The starting design is an antibody Fv directed at an RNA polymerase sigma-70 region 4 domain-containing protein from Bacillota. Its long CDR-H3 loop lies along a short strand of the target, pairing with it backbone to backbone, and reaches onto the neighbouring helices. All structures and binding effects described here are computed; none is measured.

Target sequence: MVDALASPADTLAEVEDTLFLEEALSVLTPQQQRVIIATVLNGATEYEVAKKLGISQPAVHRIKVRALNRLRKHLVPDGPDQPVGT

Starting design: VH: QVQLQESGPGLVKPSETLSVTCTVSGGSISSGAFLIGWIRQPPGKGLEWIGSIGPDGITNYNPSLKSRVTISVDTSKNQFSLKLSSVTAADTAVYYCARLVVKIRVRRGLSVQQWFDHWGQGTLVTVSS VL: DIQMTQSPSTLSASVGDSVTITCRASQSINSYLAWYQQKPGKAPKLLIYKASSLQSGVPSRFSGSGSGTEFTLTISSLQPDDFATYYCQQGYGRTLTFGQGTKLEIK

Predicted starting complex, target first:
């Protein structure tokens, strides 16, 4: 049995809290992708990203917050009306 | 299965620019999720991370090399490139490209974890007059 | 930059022994540490990620532990194939750094 499944030693909280980058990009808009990659992966400040993109720092912050919230919702379904298993 | 293969010049003269390519086969880098890092190893020495390139060509460089290094991507050729300028004998090394795996934690604070799950064979570049 | 210090630099052991290699980070890296094996003339091979998660295809005699600043790689019941150089790598910071390596030699 050779597979890449998460080990049983992973905590439930860590599994719910993490996602691979490919999965993250699949649920974000292109602008959200740029902001998340620059700030989260590469450590750029929101001010640096704002200067590079030609928008205000508060706009970058809002894009980042919306992107992070979208990722969080993707990891754990909200609400009681979620369908079973599919 | 995805495979990585480095190709380099073998020999470079001091003060010139070292250039290495990493060719990806068995998969496409145009998805934007294919990331790699460049790592070098001087003969008989340890491993040094040079830099990484992520989606949309955004780069992250080792600060000790940042002023001399450029990493780029050509999606039409399924290739990544490393250029290192103003080389000296200290830049003699085996140069590797490796696939970078990234996981992002978003709930209990924001953090990133990164590791290299598959490496090319490496290519030796010697800097000598 | 986060400095990674391995000990020992060289370790001599016999087939069948169990050995432990340590890696110390200059600041907390949570559990974001990987271990690699490298044989002469070959590229490094991933053994362990997230401090203790075994990469697919790696024998179970390899195990990792630790968090924060102190990490260990343990190889139980050494086989001839295990004599190699081992590197740790922190994947927590903006920059990625490797330990200087531990060469495991046959006694």
């Amino acid at each position: 049995m050779v597979d890449a499944l998460a080990s049983p030693a992973d905590t439930l909280a860590e599994v719910e809290d993490t996602l691979f980058l490919e999965e993250a990009l699949s649920v974000l808009t292109p602008q959200q992708q740029r902001v998340i990659i620059a700030t989260v992966l590469n450590g750029a400040t929101e001010y640096e990203v704002a200067k590079k993109l030609g928008i205000s720092q508060p706009a970058v912050h809002r894009i980042k917050v919306r992107a992070l919230n979208r990722l969080r919702k993707h990891l754990v379904p909200d609400g009681p009306d979620q369908p079973v298993g599919t | 299965q995805v495979q990585l293969q480095e190709s380099g010049p073998g020999l470079v003269k001091p003060s010139e620019t070292l250039s290495v390519t990493c060719t990806v086969s068995g998969g496409s880098i145009s998805s934007g999720a294919f990331l790699i890092g460049w790592i070098r190893q001087p003969p008989g020495k340890g491993l040094e991370w040079i830099g990484s390139i992520g989606p949309d060509g955004i780069t992250n460089y080792n600060p000790s090399l940042k002023s001399r290094v450029t990493i780029s991507v050509d999606t039409s050729k399924n290739q990544f490139s490393l250029k290192l300028s103003s080389v000296t004998a200290a830049d003699t090394a085996v140069y590797y490209c490796a696939r970078l795996v990234v996981k992002i934690r978003v709930r209990r604070g924001l953090s990133v974890q990164q590791w290299f799950d598959h490496w090319g064979q490496g290519t030796l570049v010697t800097v000598s007059s | 930059d986060i400095q990674m210090t391995q000990s020992p630099s060289t370790l001599s052991a016999s087939v069948g022994d169990s050995v432990t290699i340590t890696c110390r980070a200059s600041q907390s890296i949570n559990s974001y540490l990987a271990w690699y094996q490298q044989k002469p003339g070959k590229a490094p091979k991933l053994l362990i990620y997230k401090a203790s998660s075994l990469q697919s295809g790696v024998p179970s005699r390899f195990s990792g532990s630790g968090s924060g600043t102190e990490f260990t790689l343990t190889i139980s019941s050494l086989q001839p194939d295990d004599f190699a150089t081992y590197y740790c790598q922190q994947g927590y910071g903006r920059t990625l750094t490797f330990g200087q390596g531990t060469k495991l030699e046959i006694k």

Numbering is sequential along each chain, rather than by an antibody scheme. Heavy Val102, Ile104 and Val106 form backbone hydrogen bonds with target Leu21, Leu19 and Asp17, respectively. Heavy Leu110 and Val112 cover a nonpolar patch around target Val40, while light Lys50 and Arg94 reach target Glu14 and Asn42.

## Step 1: heavy 35

The first mutation changes heavy leucine 35 to phenylalanine, in CDR-H1, where the leucine rests on target Leu21. The variant is predicted to perform worse than the starting design. No reliable pose emerges, so crowding by the larger ring is only a possible explanation.

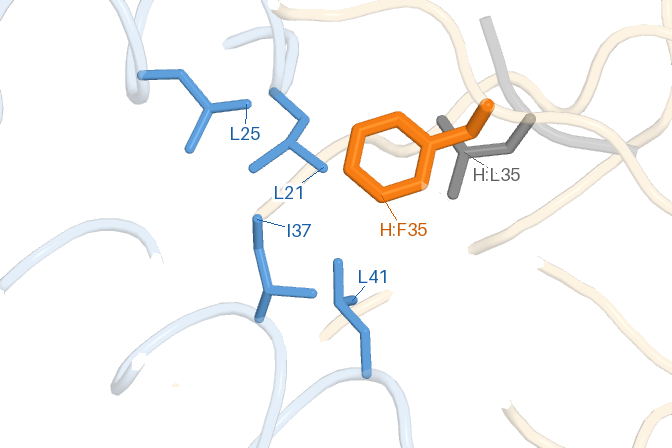
Heavy leucine 35 to phenylalanine, with the old side chain gray, the new one orange, and target Leu21, Leu25, Ile37 and Leu41 blue. In every panel, a dashed line is a polar contact in that particular model; only those that persist from model to model count as bonds in the text.

## Step 2: heavy 102 and 108

This step changes heavy valine 102 to tyrosine and arginine 108 to serine. The valine touches target Leu21 and Leu41, and the arginine forms a salt bridge with target Asp17. Predicted binding weakens. Tyrosine keeps the valine's contacts and serine hydrogen-bonds to Asp17, but the salt bridge disappears and heavy Val106 loses target Leu19. Either added bulk or lost charge could be responsible.

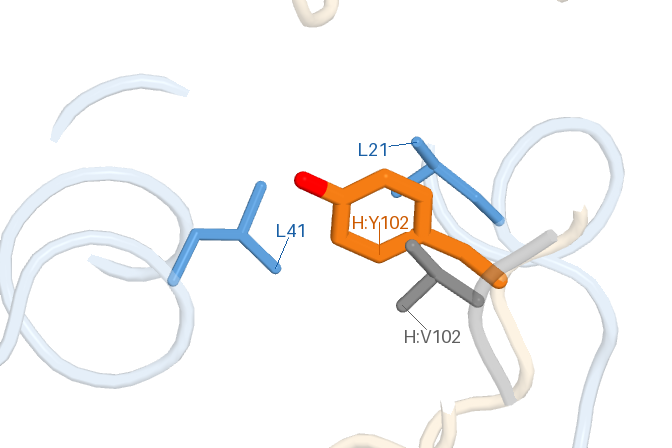
Heavy valine 102 to tyrosine, with target Leu21 and Leu41.

## Step 3: heavy 106

The mutation is heavy valine 106 to glutamate, at a CDR-H3 position lying against target Leu19, Leu71 and Arg72. With it, predicted binding weakens greatly. The complex has no dependable pose, but a carboxylate among leucines would probably shed water at a cost that the nearby arginine cannot repay. The starting design is retained.

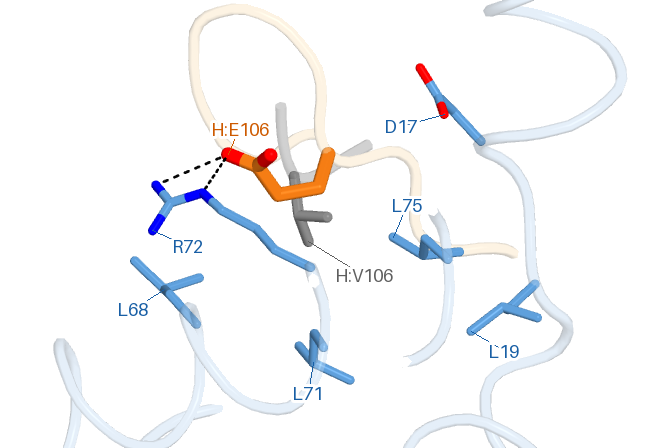
Heavy valine 106 to glutamate, with target Leu19, Leu71, Arg72 and Leu75.

## Step 4: heavy 35, 58, 104 and 106

The heavy mutations are leucine 35 to lysine, isoleucine 58 to valine, isoleucine 104 to leucine and valine 106 to leucine. Beforehand, Leu35 touches target Leu21, Ile58 in CDR-H2 grazes target Ile37 and Asn42, and Ile104 and Val106 pair with the target strand. All told, the variant is predicted to bind more strongly and becomes the best design so far.

Heavy Leu106 keeps its backbone bonds and now reaches target Leu75 as well as Leu19 and Leu71. Heavy Val58 and the unchanged Asp56 engage target Asn42, heavy Leu104 preserves the pairing, and heavy Lys35 makes no lasting contact. Better filling of the leucine cluster is plausible, although no single mutation can be credited.

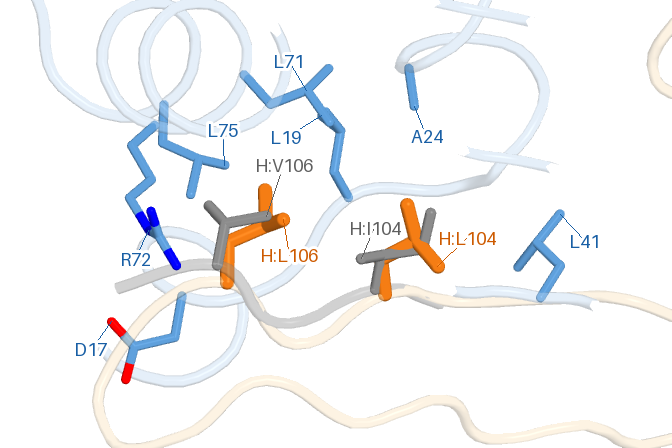
Heavy valine 106 to leucine and isoleucine 104 to leucine, with target Leu19, Leu41, Leu71 and Leu75.

## Step 5: heavy 107 and 108, light 50 and 94

Heavy arginine 107 to valine and arginine 108 to lysine accompany light lysine 50 to isoleucine and arginine 94 to tyrosine. Heavy Arg107 contacts target Asp17 and Arg72, and heavy Arg108 only brushes Asp17. Light Lys50 now has no stable partner, while light Arg94 touches target Asn42. Predicted binding is on par with that of the best design so far, which is kept.

The pose shifts: light Tyr94 spreads over target Leu41, Asn42 and Gly43, while heavy Leu106 loses target Leu19 and heavy Val107 retains only target Asp17. Gains and losses may cancel.

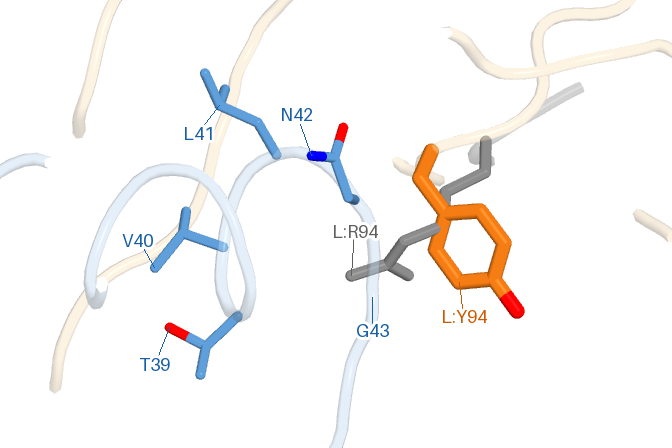
Light arginine 94 to tyrosine, with target Leu41, Asn42 and Gly43.

## Step 6: heavy 106

Heavy leucine 106 to tryptophan alters the side chain seated among target Leu19, Leu71 and Leu75. When it is modelled, the complex is strongly destabilized and no trustworthy pose remains. Tryptophan is hydrophobic too, so the site probably limits size or shape as well as charge.

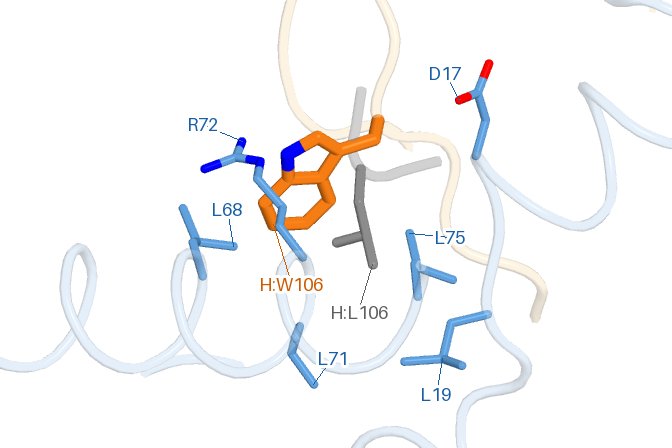
Heavy leucine 106 to tryptophan, laid onto the earlier design's pose, with target Leu19, Leu71 and Leu75.

## Step 7: heavy 104 and 110

Heavy leucine 104 to isoleucine, a reversion, comes with heavy leucine 110 to valine. The first position bonds to the backbone of target Leu19; the second touches target Val40 and Leu68. The variant is predicted to perform better than the best design so far and replaces it. Both positions keep the same partners, so the contacts do not explain the gain. Beta-branched side chains generally favor extended backbones, and either might help shape the loop.

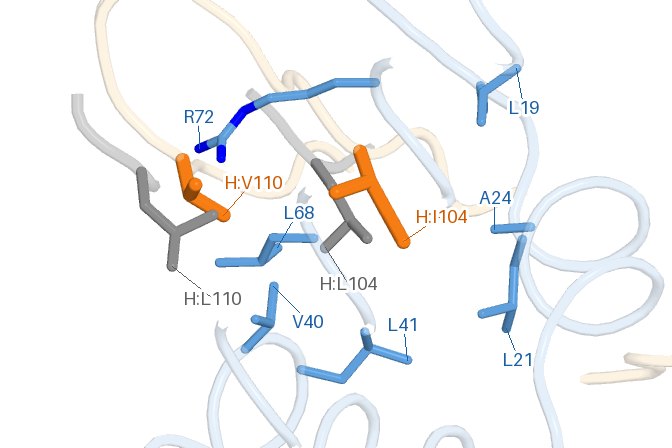
Heavy leucine 104 to isoleucine and leucine 110 to valine, with target Leu19, Val40 and Leu68.

## Step 8: heavy 108 and 110

The mutations are heavy arginine 108 to valine and valine 110 to tryptophan. The arginine skims target Ala9, and the valine lies on target Val40 and Leu68. The prediction is for weaker binding. Heavy Trp110 adds target Lys64 to its contacts, but heavy Val108 finds no steady partner and heavy Arg107 loses a backbone hydrogen bond to target Asp17. A disturbed loop may outweigh the extra contact.

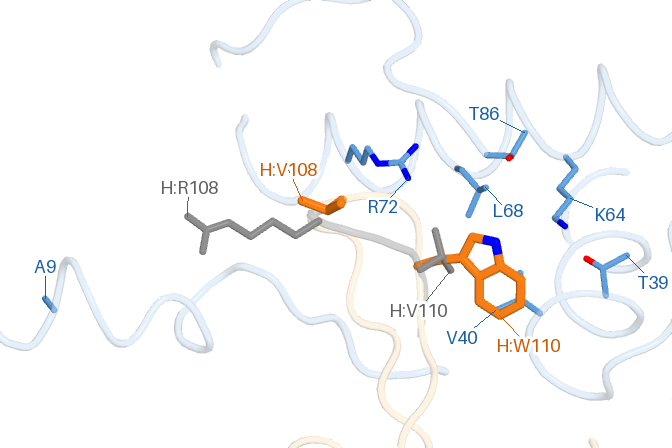
Heavy valine 110 to tryptophan and arginine 108 to valine, with target Ala9, Val40, Lys64 and Leu68.

## Step 9: heavy 55 and 56

In CDR-H2, this step changes heavy proline 55 to leucine and aspartate 56 to methionine. The proline lightly touches target Leu25, and the aspartate rests on target Ile37. With these mutations, computed binding weakens. Leucine settles against Leu25 and Ile37, and methionine against target Arg34, yet heavy Arg107 again loses its backbone bond to target Asp17. That loss, or the removal of proline's rigidity, may cost more than the new packing returns.

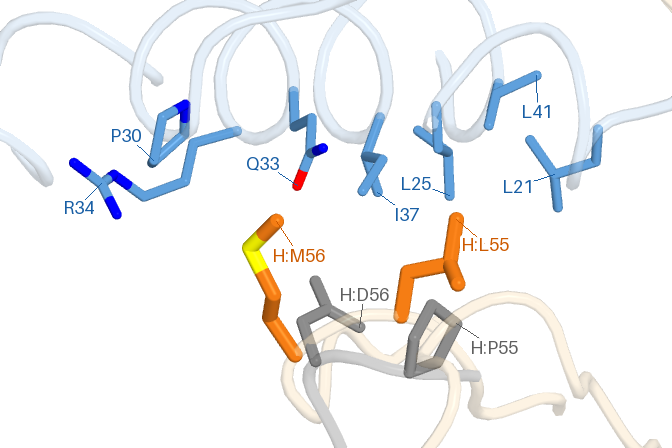
Heavy proline 55 to leucine and aspartate 56 to methionine, with target Leu25, Arg34 and Ile37.

## Step 10: heavy 104 and 106

Heavy isoleucine 104 to leucine is combined with heavy leucine 106 to glutamate. Both old residues pair with the target strand, and Leu106 also occupies the target's leucine cluster. Overall, the variant is expected to bind far more weakly, and it cannot be placed reliably. Glutamate is the likelier cause, given its effect alone in step 3.

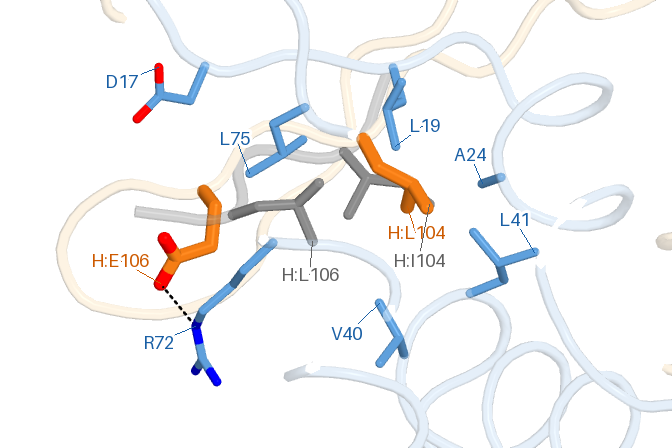
Heavy leucine 106 to glutamate and isoleucine 104 to leucine, with target Asp17, Leu19, Arg72 and Leu75.

## Step 11: heavy 33, 103, 106 and 107

The heavy mutations are alanine 33 to asparagine, lysine 103 to proline, leucine 106 to valine and arginine 107 to serine. On the target, the alanine touches Glu22, the lysine Thr18 and Phe20, the leucine its nonpolar cluster, and the arginine Asp17. Predicted binding is far weaker than that of the best design so far, with no credible pose. Proline is a reasonable suspect, since it would distort the pairing strand and valine at heavy 106 was accommodated at the start, but its effect is not isolated.

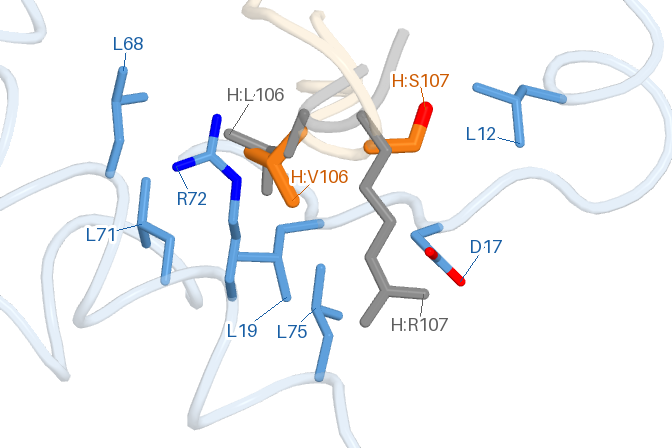
Heavy leucine 106 to valine and arginine 107 to serine, with target Asp17, Leu19, Leu71 and Leu75.

## Step 12: heavy 58, 60 and 102, light 31

Heavy valine 58 to leucine, asparagine 60 to leucine and valine 102 to arginine accompany light serine 31 to asparagine. Heavy Val58 and, faintly, Asn60 touch target Asn42; heavy Val102 lies on target Leu21 and Leu41; light Ser31 grazes target Asp10. The modelled complex is greatly destabilized.

Heavy Arg102 gains a salt bridge with target Glu22 but abandons Leu41, and heavy Leu58 moves to target Ile37. Heavy Ala33 and Trp115 lose target Glu22 and Phe20, respectively. The salt bridge apparently cannot offset these changes, though the mutations' shares are unknown.

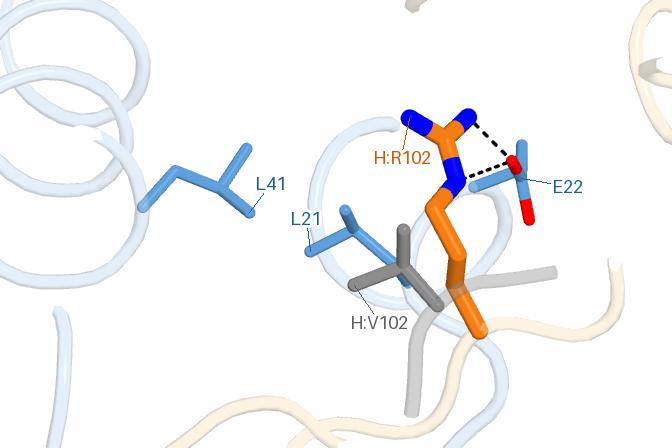
Heavy valine 102 to arginine, with target Leu21, Glu22 and Leu41.

## Step 13: heavy 32

The mutation is heavy glycine 32 to isoleucine, at a CDR-H1 position with no persistent target contact. The variant is predicted to perform better and becomes the best design so far. The pose shifts, the isoleucine meets target Leu25 and Gln33, and heavy Arg108 gains a backbone hydrogen bond to target Asp17. The gain belongs to this mutation, probably through added nonpolar burial, the adjusted pose, or both.

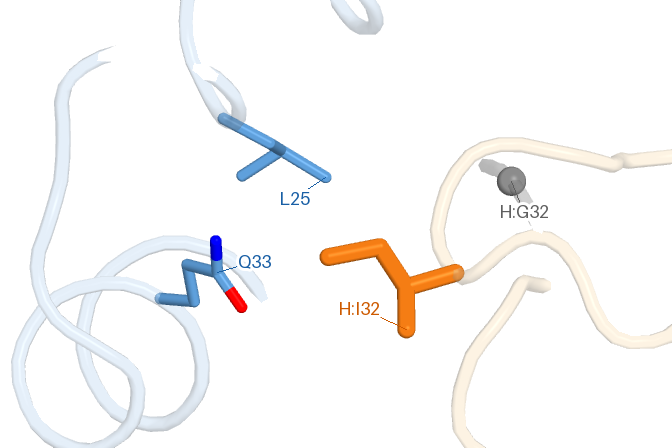
Heavy glycine 32 to isoleucine, with the old binder laid onto the new pose beside target Leu25 and Gln33.

## Step 14: heavy 102

Heavy valine 102 to phenylalanine changes the residue facing target Leu21 and Leu41. Binding is computed to weaken. The ring keeps both partners, and contacts with target Leu41 and Phe20 appear elsewhere, but heavy Ile32 loses target Leu25 and Gln33, and heavy Arg108 loses its backbone bond to target Asp17. The larger side chain may push the binder out of its previous seating, consistent with the result for tyrosine in step 2.

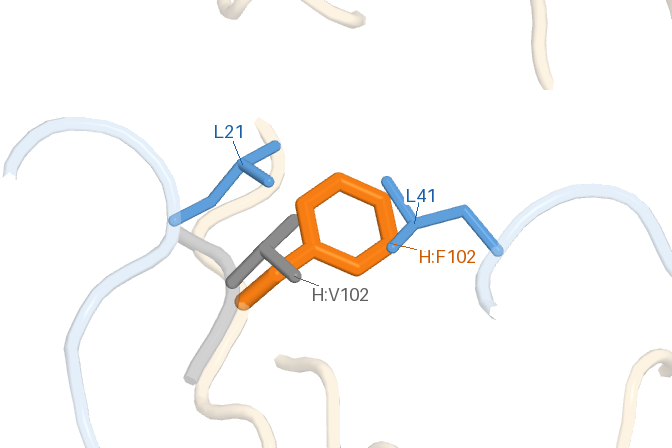
Heavy valine 102 to phenylalanine, with target Leu21 and Leu41.

## Step 15: heavy 106, 107, 108 and 112

The heavy mutations are leucine 106 to arginine, arginine 107 to phenylalanine, arginine 108 to lysine and valine 112 to alanine. The leucine occupies the target's leucine cluster, both arginines bond to target Asp17, heavy Arg108 also pairs with target Asp10, and the valine touches target Val40. With these mutations, predicted binding falls sharply and the pose is unresolved. Charge at heavy 106 would fit the glutamate results, although the other mutations may contribute.

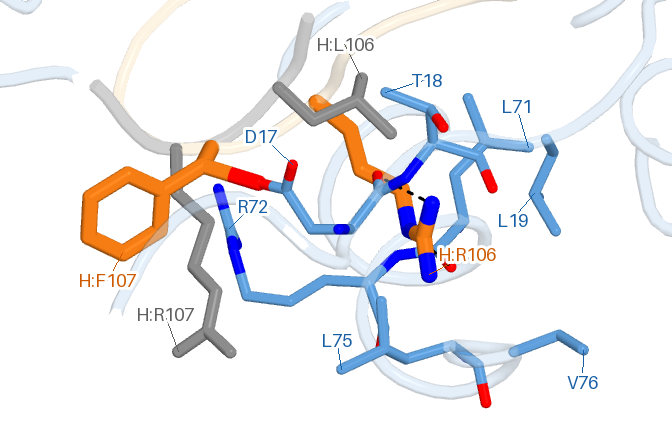
Heavy leucine 106 to arginine and arginine 107 to phenylalanine, with target Asp17, Leu19, Leu71 and Leu75.

## Step 16: heavy 104 and 114

This step changes heavy isoleucine 104 to leucine and glutamine 114 to arginine. The isoleucine pairs with target Leu19, while the glutamine has no consistent contact. On balance, the variant is predicted to bind about as well, and it is not carried forward. Leucine preserves the pairing and arginine bonds to the backbone of target Leu41. However, heavy Ile32, Val58 and Val102 lose target Gln33, Asn42 and Leu41, respectively, perhaps offsetting the new bond.

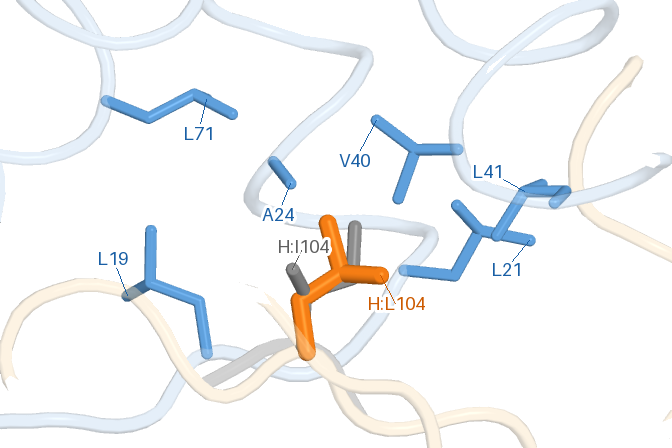
Heavy isoleucine 104 to leucine, with target Leu19, Leu21, Val40 and Leu41.

## The final design and the target's preferences

The best design overall comes from step 13. It carries heavy glycine 32 to isoleucine, leucine 35 to lysine, isoleucine 58 to valine, valine 106 to leucine and leucine 110 to valine. Its predicted binding is far better than that of the starting design, and its interface is modelled with moderate confidence.

Final design: VH: QVQLQESGPGLVKPSETLSVTCTVSGGSISSIAFKIGWIRQPPGKGLEWIGSIGPDGVTNYNPSLKSRVTISVDTSKNQFSLKLSSVTAADTAVYYCARLVVKIRLRRGVSVQQWFDHWGQGTLVTVSS VL: DIQMTQSPSTLSASVGDSVTITCRASQSINSYLAWYQQKPGKAPKLLIYKASSLQSGVPSRFSGSGSGTEFTLTISSLQPDDFATYYCQQGYGRTLTFGQGTKLEIK

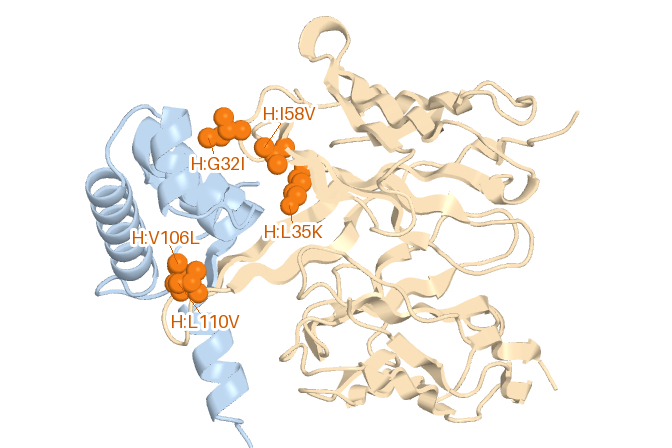
The final complex, with the target pale blue, the binder pale orange and the side chains that differ from the start as orange spheres.

The predictions favor an extended CDR-H3 whose backbone at heavy 102, 104 and 106 pairs with target Leu21, Leu19 and Asp17. Heavy 106 appears especially demanding: a medium aliphatic side chain such as leucine suits target Leu19, Leu71 and Leu75, whereas glutamate or tryptophan alone sharply weakens predicted binding. Heavy 102 favors compact valine over an aromatic ring. Isoleucine at heavy 104 and valine at heavy 110 are favored as a pair, the latter covering target Val40 and Leu68.

Around this core, the predictions favor isoleucine at heavy 32, reaching target Leu25 and Gln33. The final model also places heavy Asp56 and Val58 against target Asn42, and heavy Arg105 and Arg108 against the target's acidic Asp10, Glu14 and Asp17, though no step isolates these contributions. The predictions argue against charge or great bulk at heavy 106, phenylalanine at heavy 35 or 102 and, less certainly, proline within the pairing strand or tryptophan at heavy 110. New contacts seem most useful when the backbone pairing and the packing around it stay intact.